# Designing a minibinder for ClpS

The target is the ATP-dependent Clp protease adapter protein ClpS from Alphaproteobacteria: MVNLDEYFPMYFNEKITMSEDENIDVSLATKATPKTKKPKMYKVILLNDDYTPMEFVVHILERYFGTTGSQAYELMMLVHQKGLAVVGVFSHDIAETKVMQVTELAQKHQHPLQCTMEKE

The starting design is a 72-residue helical minibinder: SKKAKRLLMKLQQKFNQFKVRAYRKKQKTKKGKKAMKIAQKGLKELDKIYMSGGSPKQMVKAFKKYKKLIKQ

Predicted complex (target, then binder):
């Protein structure tokens, strides 16, 4: 049985009695919103396989998709468990660039990891 | 070359799109499972042709072969 209470070693107790002025509110909201043309957005999808190391997938997610370590791990687990997952949403040219970057890095490291995109 | 790489990625994306649709439809039928295996073989064959310095024509020929097999 694993003792989960010992798994959290981290704390920084930087206690500060400092008042930074944290009440600056500049509300820029409240535009009447006529229907505007929106750019087409694309889902970037990562597909599971049985050979790509989980650590590599986490690295991909951190480097190209703006996730943090725990979020990246959770997203990697989602890909593993569901067989695929959406890992980001971008405009067309950015999504293509992300797919290319993932594919090239996987090929460089000789991993069979597949990445694709589709309209949202 | 850059042209060959783009062709490789384009053809692989067509098989990847098929795999995404199959996953979402949960195609667990015998025919669906066979088609998924054929798509995976197609992906591997395209990589093999590219890594061995094969021509764009060879890549297109392999793509058409596996696409036809999937449609059966």

The site on the target spans a helix (including T103 and Q107), strands (including I45, L47, L84 and C115 to E118) and neighbouring loops (including N48 and Q114). The binder's first helix makes most of the starting contacts, with help from its second.

All structures and outcomes here are model predictions, and none comes from an experiment. Each candidate is compared with the parent sequence, the best design so far. Mutated positions always belong to the binder.

## The first helix, facing the target's strands and helix

What does Q to E at position 17 do?

Result: The candidate is a poorer predicted binder. In the parent sequence, Q17 hydrogen-bonds to the target's T116 and M117 backbone, whereas the candidate cannot be placed reliably. Glutamate lacks the amide's hydrogen-bond donor and brings negative charge near the target's E118, and either could matter.

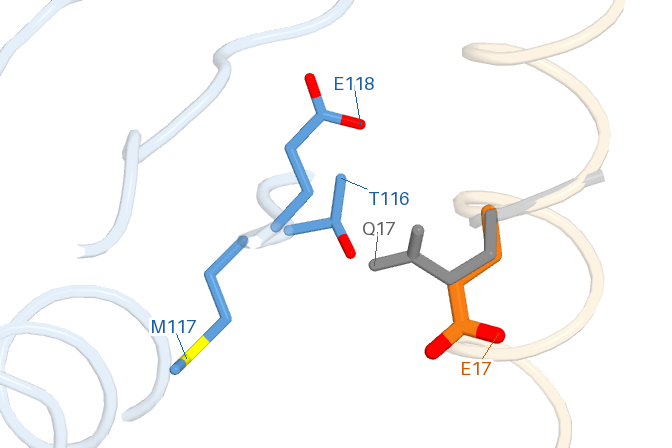
Q to E at position 17 beside target T116, M117 and E118, with the old side chain gray, the new one orange and target residues blue. These views use one predicted model apiece and draw its polar contacts as dashes; the discussion ignores those that don't recur across predictions.

What about Q to N at position 17?

Result: The mutation is predicted to be tolerated, leaving the parent sequence in place. In a different pose, the shorter amide keeps the bond to target T116 but loses the one to M117, which suggests the latter is dispensable.

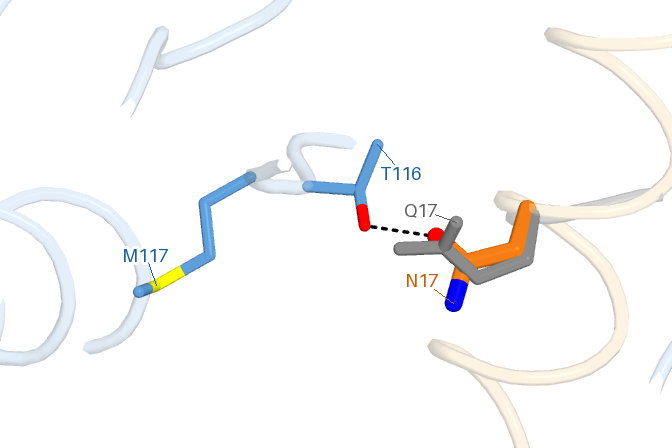
Q to N at position 17, with target T116 and M117.

How do K to M at position 5 and L to Y at position 8 fare?

Result: A weaker binder is expected, with no dependable pose. Methionine cannot reproduce K5's hydrogen bond to target Q107, while tyrosine adds bulk where L8 has no lasting target contact. Either could be responsible.

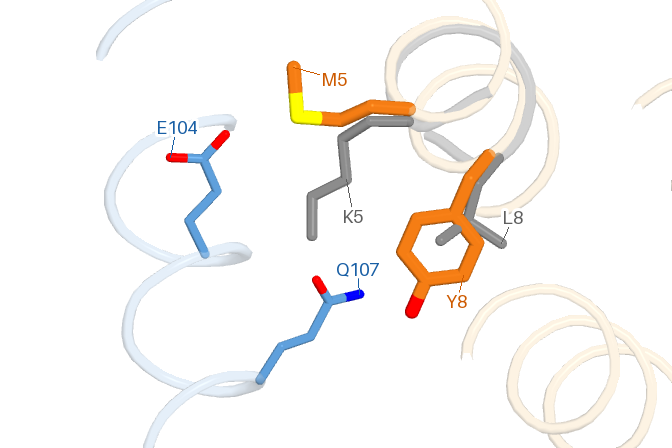
K to M at position 5 and L to Y at position 8, with target E104 and Q107.

What follows from K to E at position 5, L to I at position 8, Q to W at position 17 and L to R at position 43?

Result: The set is predicted to be damaging, and its placement is uncertain. It replaces the side chains bonding to target Q107, T116 and M117, along with the leucine resting against target Q114, so no single cause emerges.

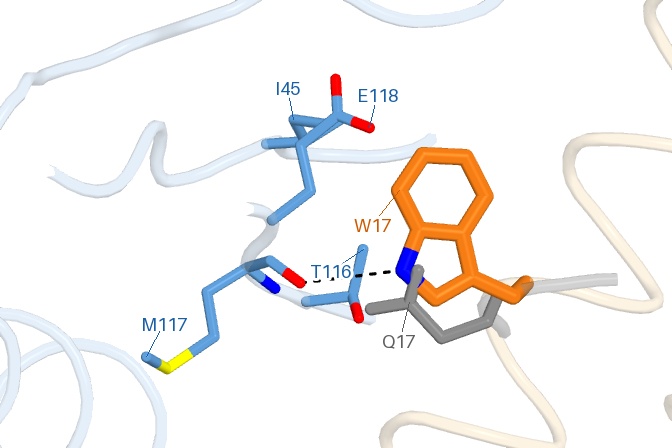
Q to W at position 17, with target I45, T116, M117 and E118.

What happens with M to Q at position 9 and Q to S at position 13?

Result: This candidate is inferior by the score and finds no convincing pose. The parent's M9 lies against target T103, and its Q13 hydrogen-bonds to target T116 and the C115 backbone. Serine may be too short for that job, and glutamine too polar to replace methionine.

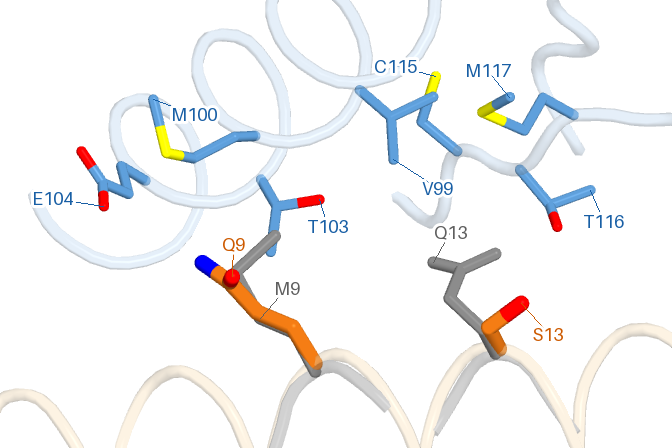
M to Q at position 9 and Q to S at position 13, with target T103, C115 and T116.

And Q to L at position 13 alone?

Result: Binding is expected to weaken, and the pose becomes unreliable. Leucine offers similar bulk, but its side chain cannot hydrogen-bond to target C115 or T116. This isolated mutation suggests that Q13's amide helps position the helix along the strand.

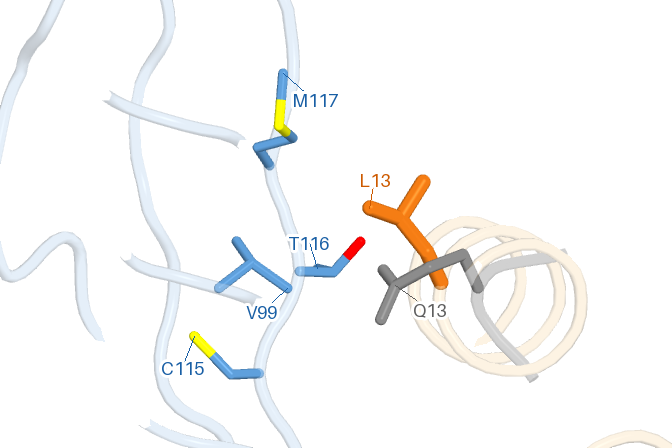
Q to L at position 13, with target V99, C115, T116 and M117.

What comes of M to I at position 9, N to F at position 16, V to F at position 20 and R to F at position 24?

Result: The combination gives a poorer predicted binder that cannot be positioned with confidence. It removes N16's hydrogen bond to target Q114 and R24's salt bridge to target E118. The rings may also crowd the strands, where the small V20 meets target I45.

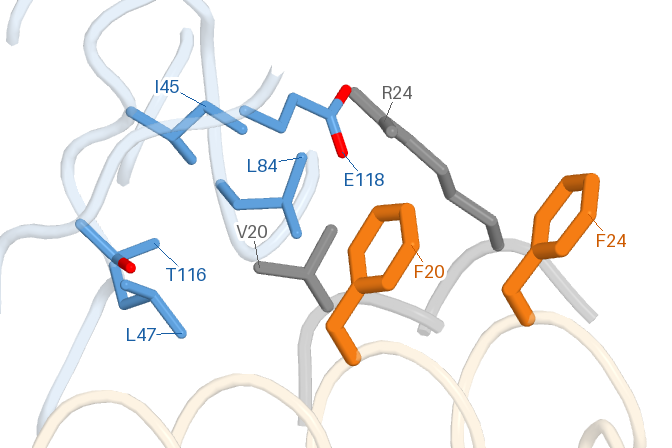
V to F at position 20 and R to F at position 24, with target I45, L47, L84 and E118.

How do Q to E at position 12 and Q to M at position 13 compare with the parent sequence?

Result: The pair is predicted to be damaging, with no reliable placement. Q12 only grazes target Q107, whereas Q13 bonds to the strand. Losing that amide is a plausible cause, as with leucine, although the added charge could contribute.

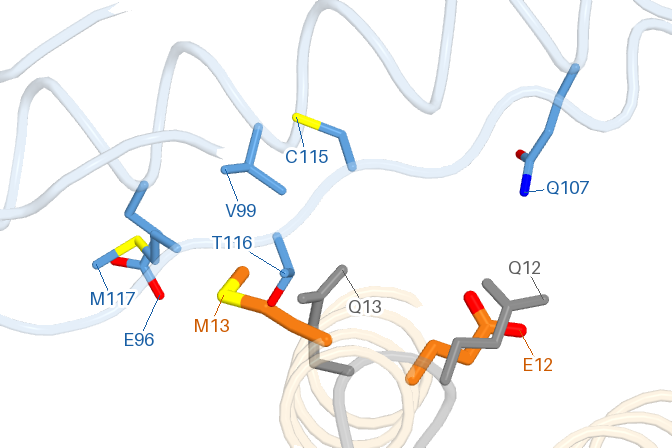
Q to E at position 12 and Q to M at position 13, with target Q107, C115 and T116.

What about M to F at position 9, N to A at position 16 and Q to R at position 17?

Result: This is a better predicted binder and becomes the parent sequence. In a shifted pose, binder F9 reaches beyond target T103 to the target's V99, M100, F8 and F12, greasy surroundings that suit an aromatic ring. A16 gives up the bond to target Q114 but stays against T116, and R17 only brushes target T116 and M117. Binder K19 now bonds to target Q114, and binder V20 reaches target L47. The broader hydrophobic contact may explain the gain, but no mutation is isolated.

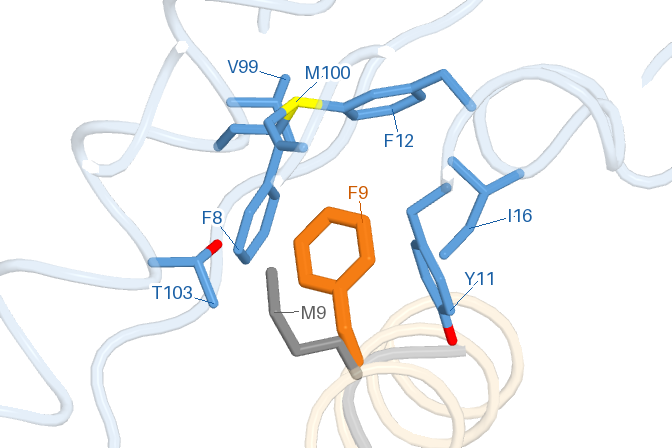
M to F at position 9, with target F8, F12, V99, M100 and T103.

## Along the first helix and toward the target's loops

What do Y to R at position 23 and D to S at position 47 do?

Result: The pair is predicted to be advantageous, and both mutations are carried forward. Y23 lies against target K82 and L84 and bonds to the K82 backbone. With a shift in pose, R23 keeps the L84 contact and bonds instead to the backbones of target N48 and G83, as suits a long side chain rich in donors. On the second helix, S47 bonds to target Q107, where aspartate had no lasting contact. Both may contribute.

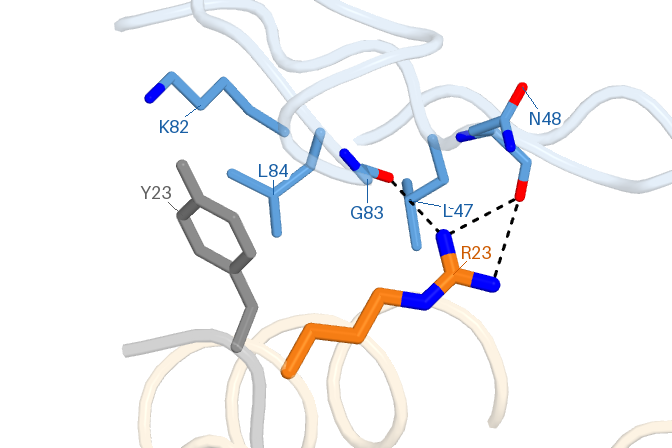
Y to R at position 23, with target N48, K82, G83 and L84.

How do K to H at position 3, K to L at position 5, F to Y at position 15 and V to I at position 20 fare?

Result: A much weaker binder is expected, and no trustworthy pose emerges. In the parent sequence, K5 now forms a salt bridge with target E104, which leucine cannot do. V20 nestles against target I45, L47 and L84, where a larger residue might not fit. K3 and F15 make little or no target contact, but cannot be ruled out.

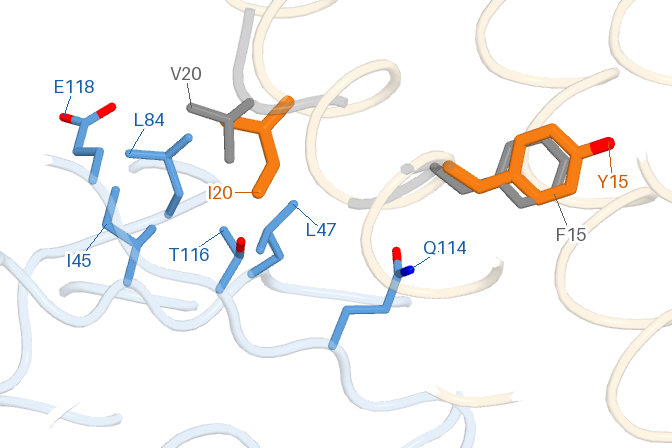
V to I at position 20 and F to Y at position 15, with target I45, L47, L84 and Q114.

What happens with K to M at position 3 and K to R at position 57?

Result: The score is essentially unchanged, so the parent sequence stays. The pose shifts, but neither position engages the target consistently before or after, which fits their apparent tolerance.

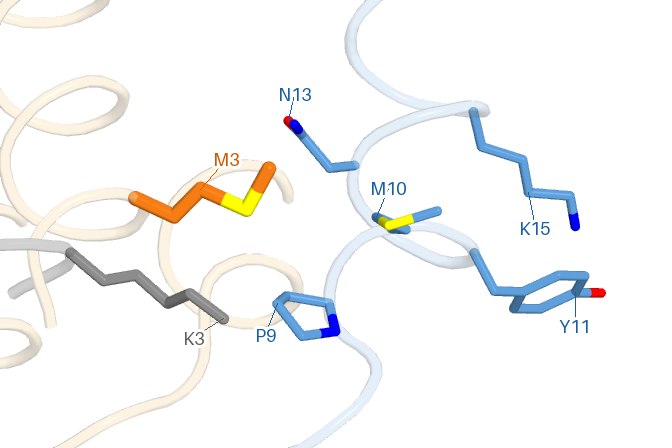
K to M at position 3, with target M10, Y11 and N13.

What does L to V at position 8 do?

Result: The candidate is inferior by the score. L8's light touch on target Q107 disappears, the pose moves, and binder Q40 gains a bond to target Q114. These changes explain little, although valine's lower preference for helices may play a part.

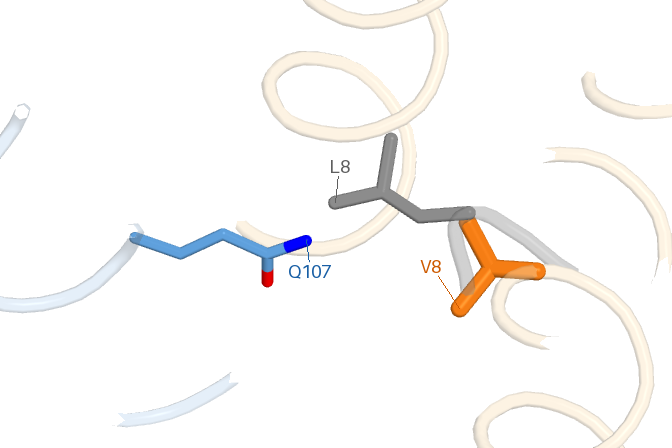
L to V at position 8, with target Q107.

What follows from L to K at position 7, F to A at position 9, Q to D at position 12 and P to G at position 56?

Result: The set is predicted to be severely damaging, leaving the placement unresolved. Alanine removes the ring covering target V99, M100 and T103, and lysine replaces a leucine that meets target Y11. Q12 only skims the target, and P56 has no regular contact. Lost hydrophobic contact is a likely but unproven cause.

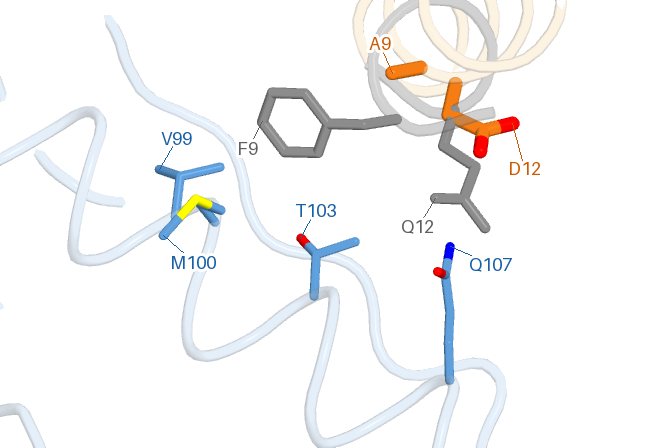
F to A at position 9 and Q to D at position 12, with target V99, M100, T103 and Q107.

## The second helix and surrounding positions

How does L to H at position 43 fare?

Result: This is a far better predicted binder and becomes the parent sequence. Leucine rests against target Q114, while histidine also reaches P112, and its flat, polar ring may suit this loop better. As the pose shifts, binder K44 meets target P112 and binder K19 bonds to the target's N48 backbone. Binder R23 trades its bonds to target N48 and G83 for one to the K82 backbone. The single mutation earns the credit, though it may act partly through this repositioning.

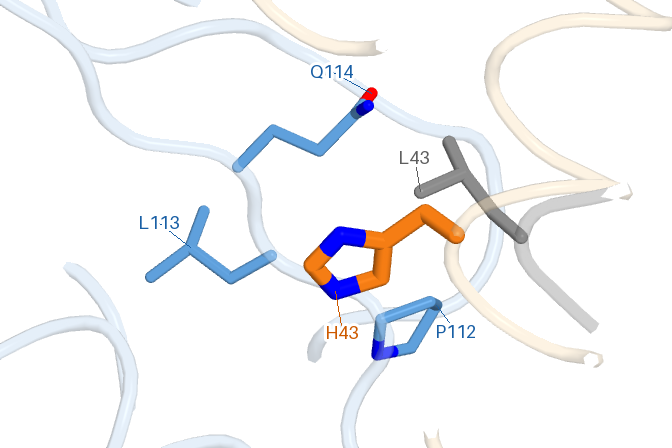
L to H at position 43, with target P112, L113 and Q114.

What comes of F to Y at position 18, K to H at position 19, M to K at position 51 and M to L at position 59?

Result: The candidate is superior by the score, and all its mutations are kept. H19 preserves lysine's contact with target L47 and bond to Q114, but drops the bond to N48. Binder Q40 now bonds to that residue's backbone, and binder R23 returns from target K82 to N48 and G83. M51's contact with target Q107 gives way to K51 grazing Q110, while positions 18 and 59 remain uninvolved. The rearranged hydrogen bonds may help, but the credit cannot be divided.

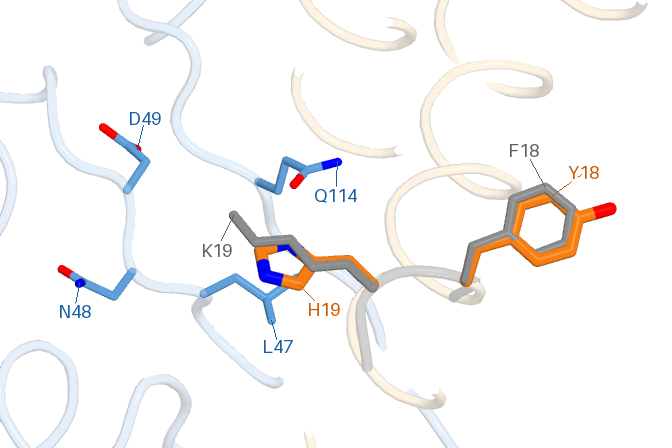
K to H at position 19 and F to Y at position 18, with target L47, N48 and Q114.

What about K to I at position 67, on the third helix?

Result: A weaker binder is expected. Neither residue holds a contact with the target, yet binder Q40 loses its bond to target N48. The contacts do not show why, so the effect is presumably indirect.

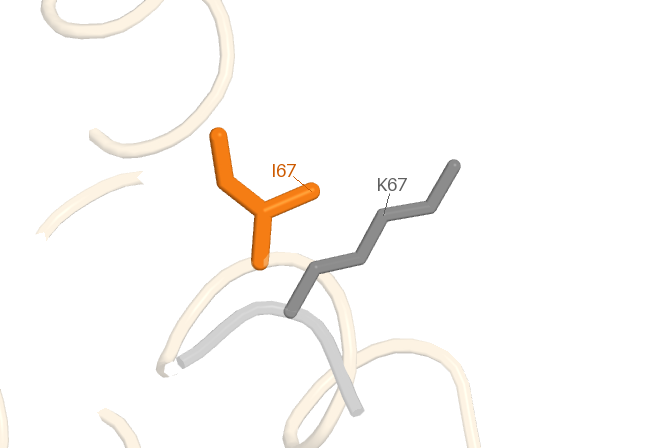
K to I at position 67, with no target residue close enough to draw.

What does L to I at position 46 do?

Result: The mutation is predicted to be damaging, although neither side chain engages the target. The pose shifts, and binder H43 gains contacts with target D49 and Y51 and a bond to the P112 backbone. However, binder Q40 loses its bond to target N48, and binder K5 fits less closely against target E104. Isoleucine's branching near the backbone may disturb the second helix.

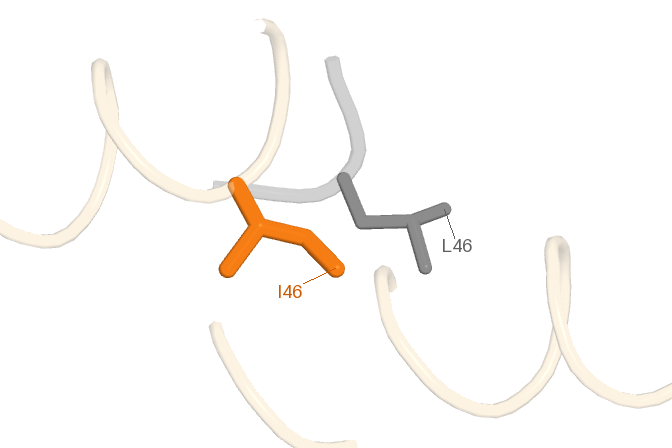
L to I at position 46, with no target residue close enough to draw.

How do L to E at position 7, Q to N at position 27 and Q to K at position 40 fare?

Result: The candidate is a poorer predicted binder. K40 does not retain glutamine's bond to target N48, and positions 7 and 27 have no lasting contact before or after. In the shifted pose, binder F15 and H43 gain contacts, but binder R17 loses its salt bridge to target E118, and binder K5 and K44 lose close contact with target E104 and P112. These losses may outweigh the gains.

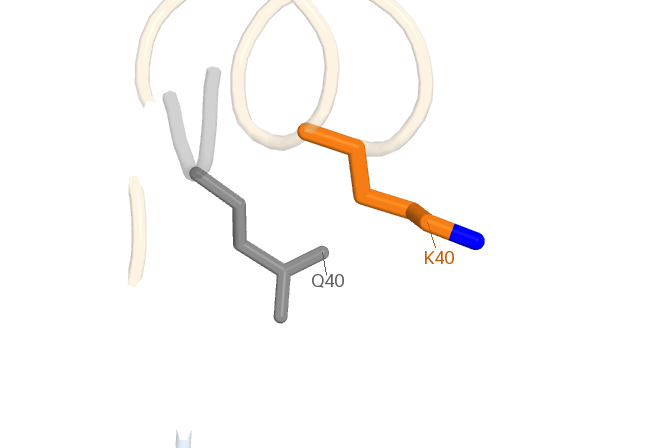
Q to K at position 40, with no target residue close enough to draw.

## The interface as a whole

The best design is the parent sequence formed by the mutations at positions 18, 19, 51 and 59. It is a far better predicted binder than the start, with a confidently modelled interface: SKKAKRLLFKLQQKFARYHVRARRKKQKTKKGKKAMKIAQKGHKELSKIYKSGGSPKQLVKAFKKYKKLIKQ

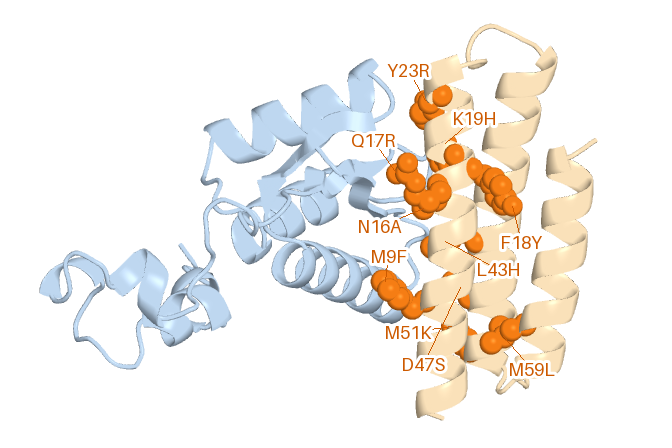
The final complex, with the target pale blue, the binder pale orange and side chains that differ from the start as orange spheres.

Against the target's helix, the predictions favor a large hydrophobic ring at binder position 9, covering V99, M100 and T103. Alongside it are a positive residue at position 5 for E104 and a small polar one at position 47 for Q107.

Along the target's strands, they favor glutamine at binder position 13 for C115 and T116, and compact nonpolar side chains at 16 and 20. Arginines at 17 and 24 pair with target E118, although binder R24 also sits near the like charge of target K43.

At the target's loops, they favor histidine at binder position 43 against P112 and Q114, the clearest gain from a single mutation. Hydrogen-bonding side chains at 19, 23 and 40 serve target Q114, N48 and G83. Many of these preferences rest on combined mutations and remain tentative.

The predictions argue against leucine at binder position 13, glutamate at 17 and, less certainly, alanine at 9 or added bulk at 20. They also disfavor valine at 8 and isoleucine at 46 or 67, so positions with little or no target contact still need care.